Student: The binder covers a mostly helical patch of single-stranded DNA-binding protein, where a tryptophan and several leucines lie among lysines and glutamates.

The target sequence is: MSMTFAELQTKMQITKTTKQGVKYTFRNAEDIFTHFKTLNSGWELTVSDELVELIGRIFIKATATARLGDEQHQATRYAELDSVPVLNTKDYKTGEPKQIQQMQVPQWTGAVSSYAGKYALQGLFGIGEEDVDAIVTEDTQRKEQKTSRPTTSKTPKISNIQVETYKSDLNDIAKATNQNVEELTKWLTDTLKVGTLENLHTEHIVSADELINKLKKKAGLKND

The starting minibinder is: SDAEEFRAFDGILRRISELAERDPRVAREKDRFLDWVVSIGPKFREMLREAEEALEYILRMLRQ

Predicted structure:
């Protein structure tokens, strides 16, 4: 049941095509582990990390290890653990400058650790993808983490004119791409987590506009 | 809940969009991210994961 490390490296290369021609890559360390587990290779795969200080800066040093009996292969990568990203903006009620922390400190640390671990795994298996430095968080522990916001106000429904505009745009997109407009509409409402276009609220407008404008661009239609 | 899931995605998209207004490199990455989102079909968990990855990549890019 065991394979050689060379065979393992070969099988860890994936074909990155979609049915629509869009390329996929491993998004996070979990994706790499999931693929590894499907191989039933006989190898043990681990990623460990540690904090290290280099020239006054803090890094997460991640080490990916593949082991079979006495045979071991390792790759080590570093990712700097710097400040949690912030957004500099204005309070819309007061006009005063404010900073919005984009994620909690543990989430940021986890993101940097995940990135370093993914990079180490890619080094171990020789996965030479460009643009593979995106950080991907583990979904199972953090997906359902509820934010404790002080208050959430319902936003009003969008106007019937706005609904009809979205319907017209979706129809134009479907026509230009030879798609079923009902399926495209369902895709959009599923993405926005609403049941129908008529149930869109003003909080949905930004995402709806971005998605529809992108669909128009891919269809060769003018944005607006 | 559906509203919480939407707001998680929407928050990331708004953050990416604000950064894109200030940096053409981010605008390119936002465009790539949206290409992906509209191409994967109605798979919300995958879409949210991609949004998180895109934001993290953008933030790392901006700090270099």
């Amino acid at each position: 049941m065991s394979m050689t490390f060379a065979e393992l490296q070969t099988k860890m290369q994936i074909t990155k095509t979609t049915k629509q021609g869009v390329k996929y890559t491993f998004r996070n360390a979990e994706d790499i582990f999931t693929h590894f587990k499907t191989l039933n290779s006989g190898w043990e795969l681990t990623v460990s990390d540690e904090l290290v200080e280099l020239i006054g800066r803090i890094f997460i040093k991640a080490t990916a290890t593949a082991r079979l009996g006495d045979e071991q292969h390792q790759a080590t990568r570093y990712a700097e653990l710097d400040s949690v990203p912030v957004l500099n903006t204005k309070d819309y009620k007061t006009g005063e400058p404010k900073q919005i922390q984009q994620m909690q400190v543990p989430q940021w640390t986890g993101a940097v650790s995940s990135y370093a671990g993914k990079y180490a795994l890619q080094g171990l298996f020789g996965i030479g993808e460009e643009d593979v430095d995106a950080i991907v968080t583990e979904d199972t522990q953090r997906k359902e983490q509820k934010t404790s916001r002080p208050t959430t106000s319902k936003t009003p429904k969008i106007s019937n004119i706005q609904v009809e505009t979205y319907k017209s745009d979706l129809n134009d997109i479907a026509k230009a791409t030879n798609q079923n407009v009902e399926e495209l509409t369902k895709w959009l409402t599923d993405t926005l987590k609403v049941g129908t276009l008529e149930n869109l609220h003003t909080e949905h407008i930004v995402s709806a506009d971005e998605l529809i404008n992108k669909l128009k661009k891919k269809a060769g239609l003018k944005n607006d | 809940s559906d509203a919480e899931e939407f707001r998680a995605f929407d928050g990331i998209l708004r953050r990416i969009s604000e950064l894109a207004e200030r940096d053409p490199r981010v605008a390119r990455e936002k465009d790539r991210f949206l290409d992906w989102v509209v191409s994967i079909g109605p798979k919300f968990r995958e879409m949210l994961r991609e949004a998180e990855e895109a934001l993290e990549y953008i933030l790392r890019m901006l700090r270099q």

How do they fit together?

Tutor: Every structure and binding effect here is computed, with nothing measured. The binder has 64 residues, so any higher number belongs to the target. Binder helix 1 lies against K193 and the stretch from E203 to E210, helix 2 meets W187 and the lysines around K214, and helix 3 reaches T191 and K193. Each step is compared with the parent sequence, meaning the best design so far.

Student: Could you help me understand how R14E+E50K affects recognition of the target?

Tutor: Predicted recognition suffers. R14 on helix 1 rests against target V206, whereas glutamate finds no lasting partner, and the binder shifts. Position 50 on helix 3 has no stable contact either way. Losing the long arginine side chain may be the cost, though the two swaps aren't separated.

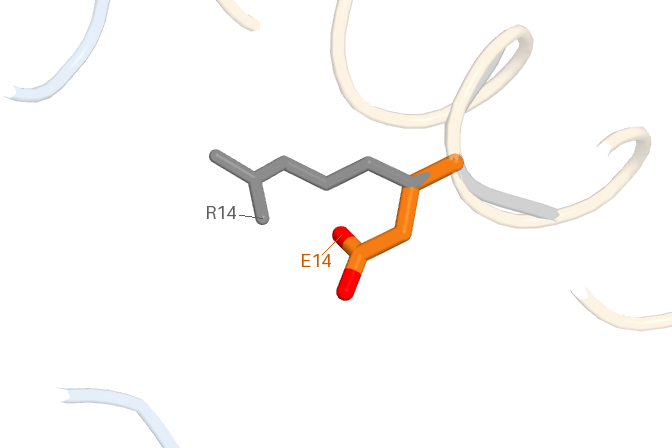
R14E with the old binder overlaid on the new pose, old side chain gray and new orange; target residues, blue in close-ups, are too distant to appear. Dashes in these pictures mark polar contacts in a single prediction; the description keeps to bonds found in a majority of the models.

Student: With W36F+G41M, is binding tightened or loosened?

Tutor: Loosened greatly, by the prediction. Neither aromatic at position 36 on helix 2 holds onto the target. G41, in the following loop, grazes target W187; methionine also brushes Q179, L184 and L215 without settling against them, and the binder moves. The loop may need glycine's small size or flexibility.

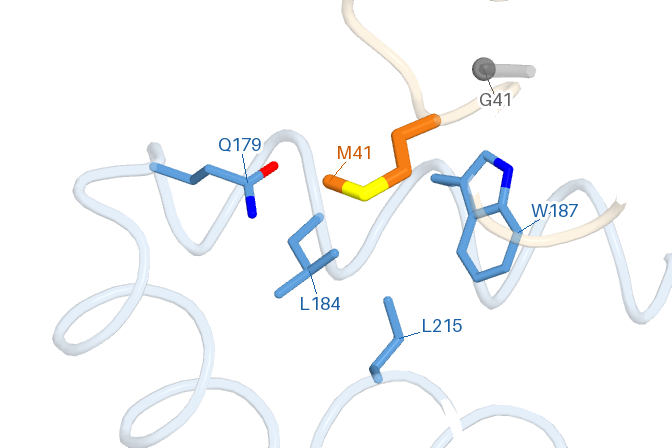
G41M beside target Q179, L184, W187 and L215.

Student: Would you say W36Y+G41L pushes affinity up or down?

Tutor: Predicted affinity goes far down. W36 has no lasting target contact and G41 only skims W187, yet the variant cannot be placed reliably. I suspect the added bulk in the loop, although the swap at 36 could also matter.

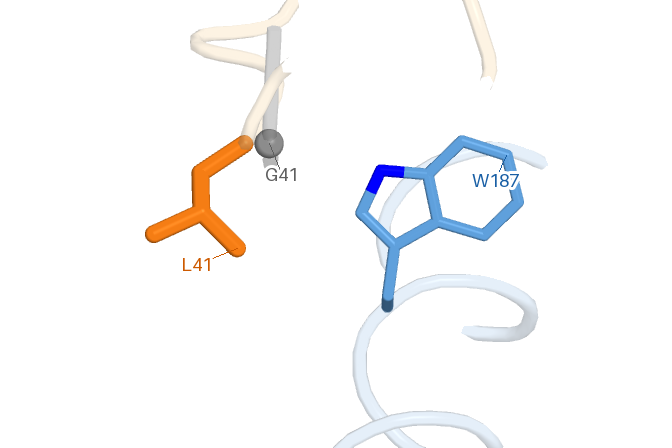
G41L overlaid on the parent pose, near target W187.

Student: Does E5D+V37A weaken or strengthen binding?

Tutor: It strengthens predicted binding, and both swaps enter the parent sequence. On helix 1, the shorter D5 still leans on target K193 but loses E5's salt bridge. On helix 2, A37 keeps valine's light touch on W187 and drops the one on L211.

The binder shifts: F9 and F44 now rest against target T191, and a backbone hydrogen bond forms between D35 and K218 as one between D31 and K214 disappears. Smaller side chains may let the helices settle better, but neither swap can take the credit alone.

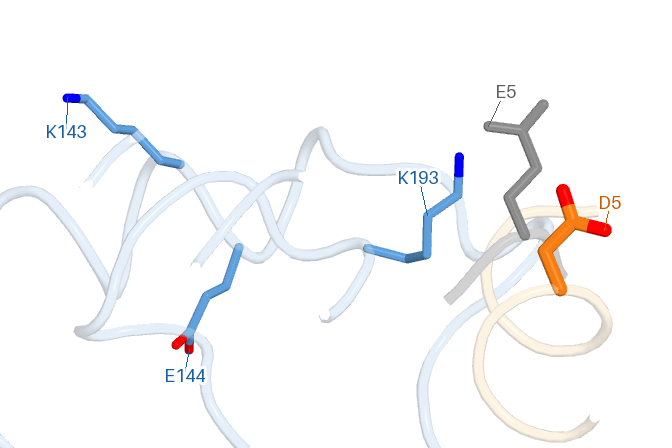
E5D with target K143, E144 and K193.

Student: What does R22W+F44N do to recognition?

Tutor: Recognition is expected to suffer. Position 22 on helix 1 has no stable contact before or after. F44 on helix 3 lies against target T191 and K193, while the small, polar asparagine only skims W187, D190 and T191. The binder shifts, losing D2's salt bridge to K193, D5's contact with it, and F9's with T191. The ring plausibly braces this end of the interface.

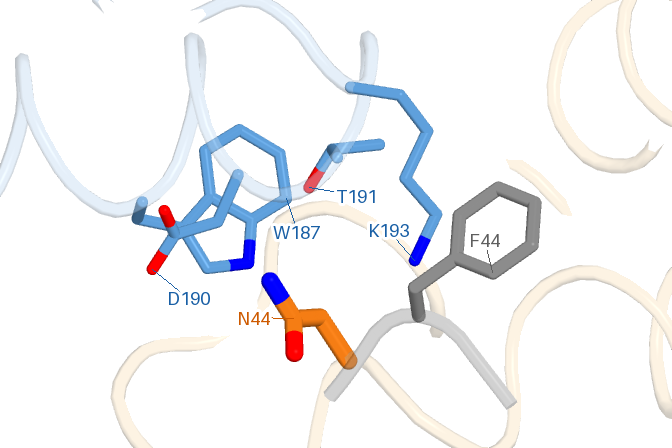
F44N among target W187, D190, T191 and K193.

Student: Is binding tighter or looser with V38Y?

Tutor: Much looser, as modelled. V38 on helix 2 nestles among target W187, K214, L215 and K218, where the ring, the leucine and the lysines' hydrocarbon stems suit a compact nonpolar group. With tyrosine, no dependable bound arrangement emerges, probably because it is too large for that space.

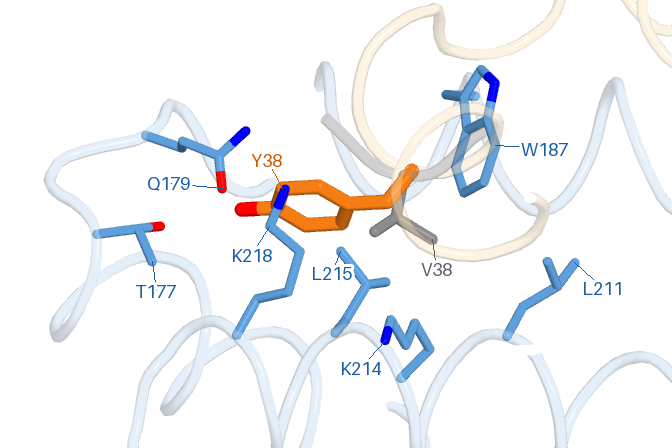
V38Y overlaid on the parent pose, with target residues including W187, K214, L215 and K218.

Student: Which way does F6N+D31M move affinity?

Tutor: Sharply down, in the prediction, with no convincing placement. F6 on helix 1 fits against target L192, K193, E203, H204 and S207, and D31 on helix 2 forms salt bridges with K214 and K217. Asparagine lacks the ring's broad surface and methionine lacks the charge, so either loss could be responsible.

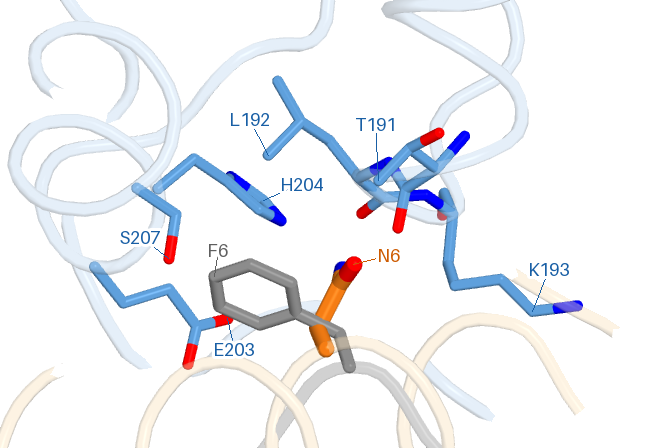
F6N overlaid on the parent pose, near target L192, K193, E203, H204 and S207.

Student: Is binding weakened or strengthened by F6Y+A37I?

Tutor: Computed binding weakens greatly. Y6 retains target L192 and H204 but loses K193, E203 and S207, while I37 merely brushes W187 and L211. In the shifted complex, binder E29 hydrogen-bonds to target Y92, and R32 to the backbone of Y92 and K93. However, D5 leaves K193, F9 leaves T191, and the backbone bond between D35 and K218 goes. The added hydroxyl, the bulk at 37, or both may unseat the binder.

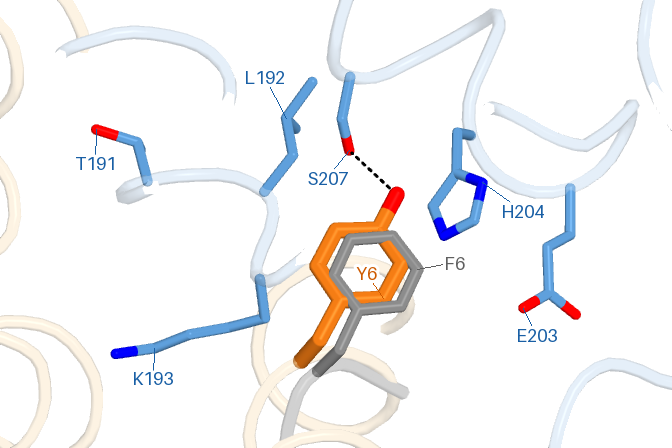
F6Y with the old binder overlaid on the new pose, near target L192, K193, E203, H204 and S207.

Student: How well does the binder recognise the target with D10T+F44W?

Tutor: Far less well, by the prediction, and its position becomes uncertain. D10 on helix 1 hydrogen-bonds to target S207, a bond threonine may not reproduce. Tryptophan may also be too big for F44's place against T191 and K193. This step cannot tell those explanations apart.

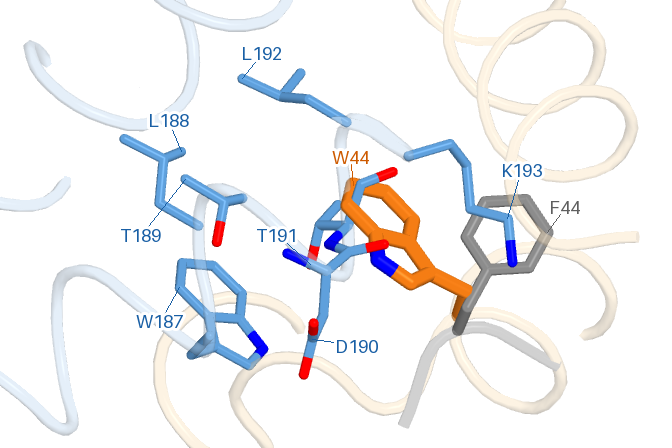
F44W overlaid on the parent pose, beside target W187 through K193.

Student: Does D2I+D10S tighten or loosen binding?

Tutor: It loosens modelled binding greatly, leaving no trustworthy complex. D2 on helix 1 lies against target K193 and forms a salt bridge that isoleucine cannot make. Serine, like threonine, may be a poor substitute for D10's carboxylate at S207, though D10 changes alongside another residue both times.

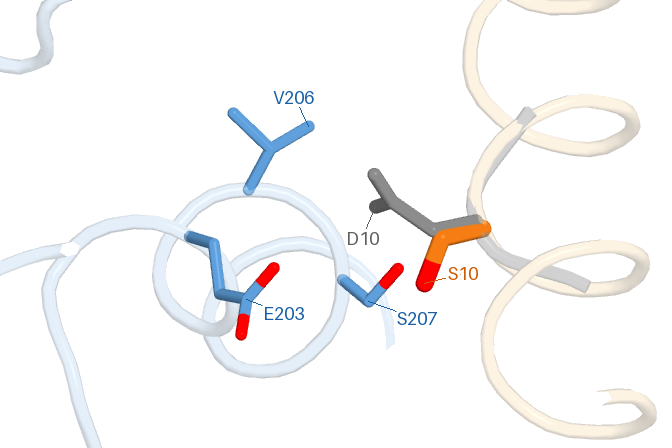
D10S overlaid on the parent pose, with target E203, V206 and S207.

Student: I'd welcome your view on whether R22V+L34Q raises or lowers affinity.

Tutor: It lowers expected affinity a great deal, and the binder has no clear seat. R22 has no lasting partner in the parent sequence, but L34 on helix 2 lies along target K214. Making that nonpolar contact polar seems the likelier cause.

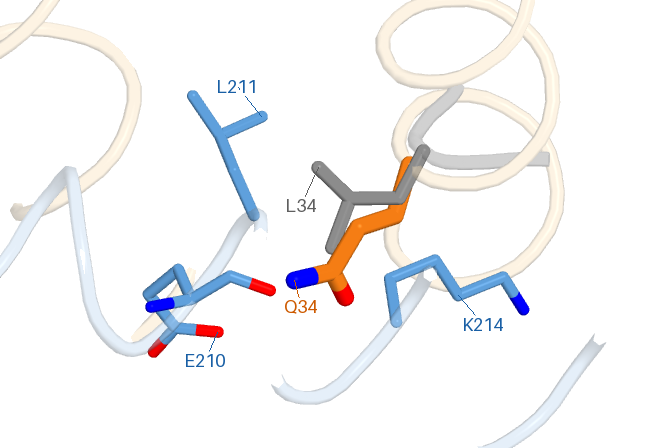
L34Q overlaid on the parent pose, with target E210, L211 and K214.

Student: Does F6V strengthen or weaken binding?

Tutor: It weakens predicted binding severely. Valine keeps target L192 and K193 but loses E203, H204 and S207, and the binder sits differently. This lone swap suggests that being nonpolar is insufficient here: the site seems to need phenylalanine's reach and flat shape.

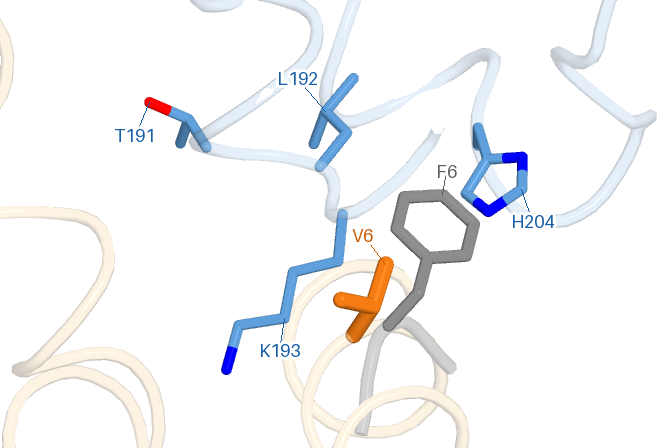
F6V with the old binder overlaid on the new pose, near target T191, L192, K193 and H204.

Student: Can you explain the effect of P42A on recognition?

Tutor: Predicted recognition improves, and the swap joins the parent sequence. The loop's P42 only grazes target W187, whereas A42 makes a backbone hydrogen bond with it. Removing proline's ring may free the backbone to line up. Binder S39 also gains a hydrogen bond to K218, although D2's salt bridge to K193, F9's contact with T191 and the backbone bond between D35 and K218 are lost.

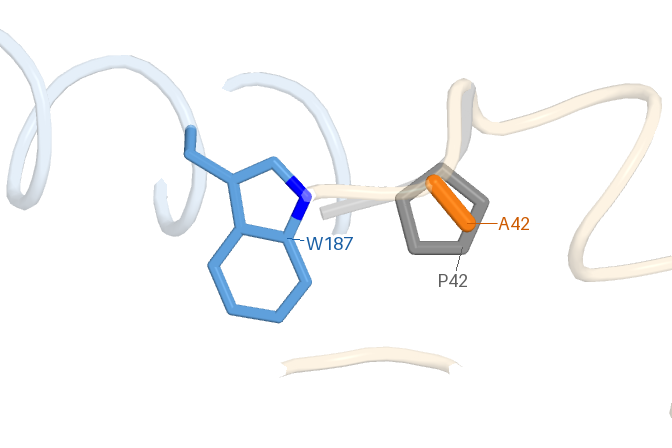
P42A beside target W187.

Student: With G41M alone, is binding tightened or loosened?

Tutor: Loosened greatly, as computed. Glycine's light contact with target W187 gives way to a complex that cannot be placed with confidence. Position 36 is unchanged, so this swap suffices to do the damage. Crowding or a strained loop would fit both methionine and leucine.

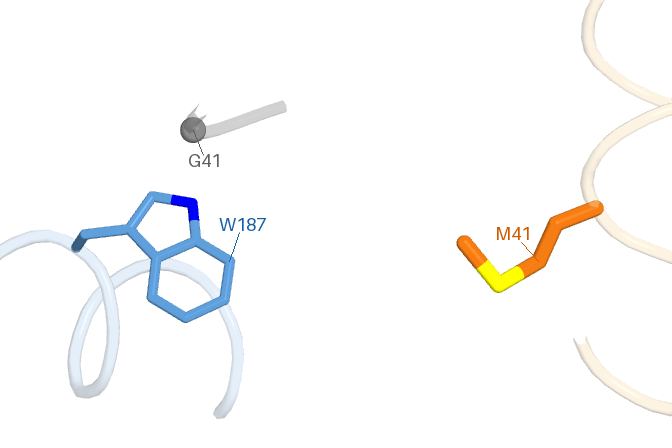
G41M overlaid on the parent pose, near target W187.

Student: Does M47S send affinity up or down?

Tutor: Far down, by the prediction. M47 on helix 3 rests against target W187 and T191, and serine yields no reliable arrangement. It is probably too short and polar to cover that surface.

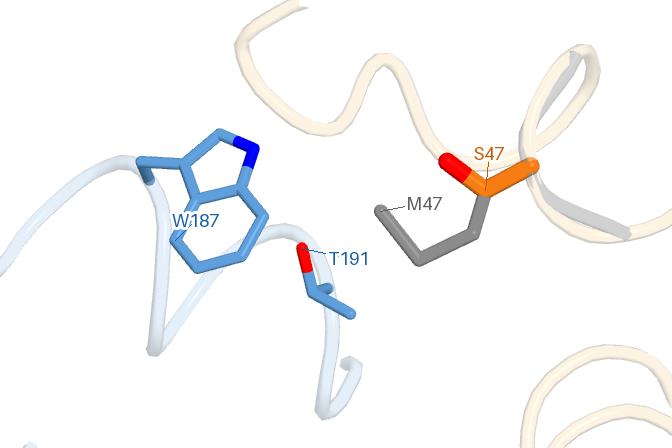
M47S overlaid on the parent pose, with target W187 and T191.

Student: Is binding weaker or stronger with D2T+A37E?

Tutor: Much weaker, as modelled, with no settled placement. Threonine removes D2's charge beside target K193, while glutamate puts a larger, charged group where A37 skims W187. That largely nonpolar setting may suit it poorly, but either swap could contribute.

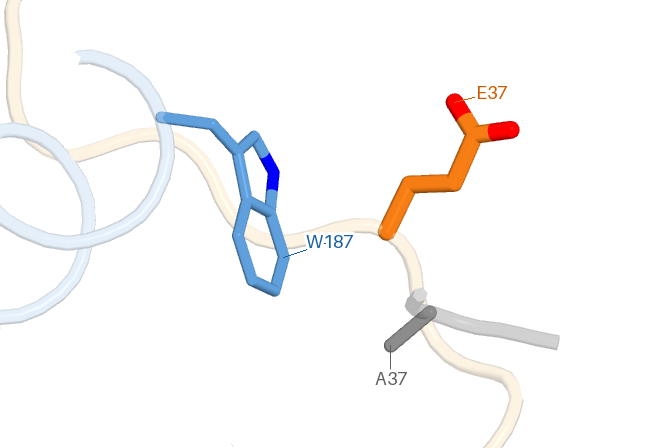
A37E overlaid on the parent pose, near target W187.

Student: Which design comes out best overall?

Tutor: The one carrying E5D+V37A+P42A, which is predicted to bind far better than the start.

Its sequence is: SDAEDFRAFDGILRRISELAERDPRVAREKDRFLDWAVSIGAKFREMLREAEEALEYILRMLRQ

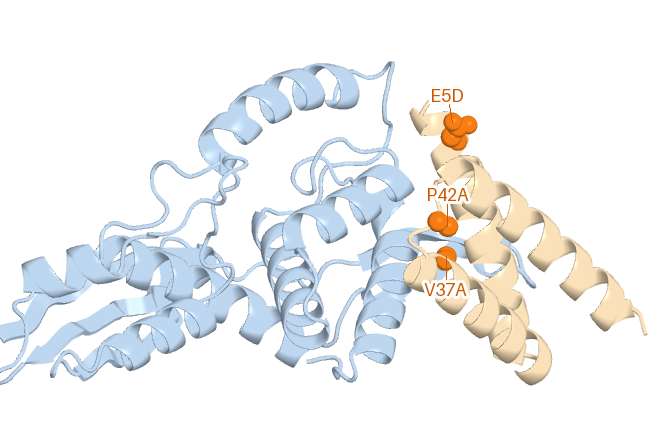
The whole final complex, target pale blue and binder pale orange, with the side chains of E5D+V37A+P42A as orange spheres.

Student: So what does this target want from a binder?

Tutor: The predictions favor well-fitted nonpolar side chains: phenylalanine at binder position 6 against target L192 and H204, compact valine at 38 by W187 and L215, and methionine at 47 over W187 and T191. Paired swaps suggest keeping L34 and F44 too. Near W187, the favored residues are small: glycine at 41, alanine at 42 and, less certainly, alanine at 37.

Around that core, the best model places binder acids near target lysines, with D2 and D5 at K193 and D31 and D35 around K214. D10 bonds to S207 and R14 lies against V206, though no step isolates any of these residues. The predictions argue against bulk at 38 or 41, proline at 42, and smaller or more polar replacements for the nonpolar anchors.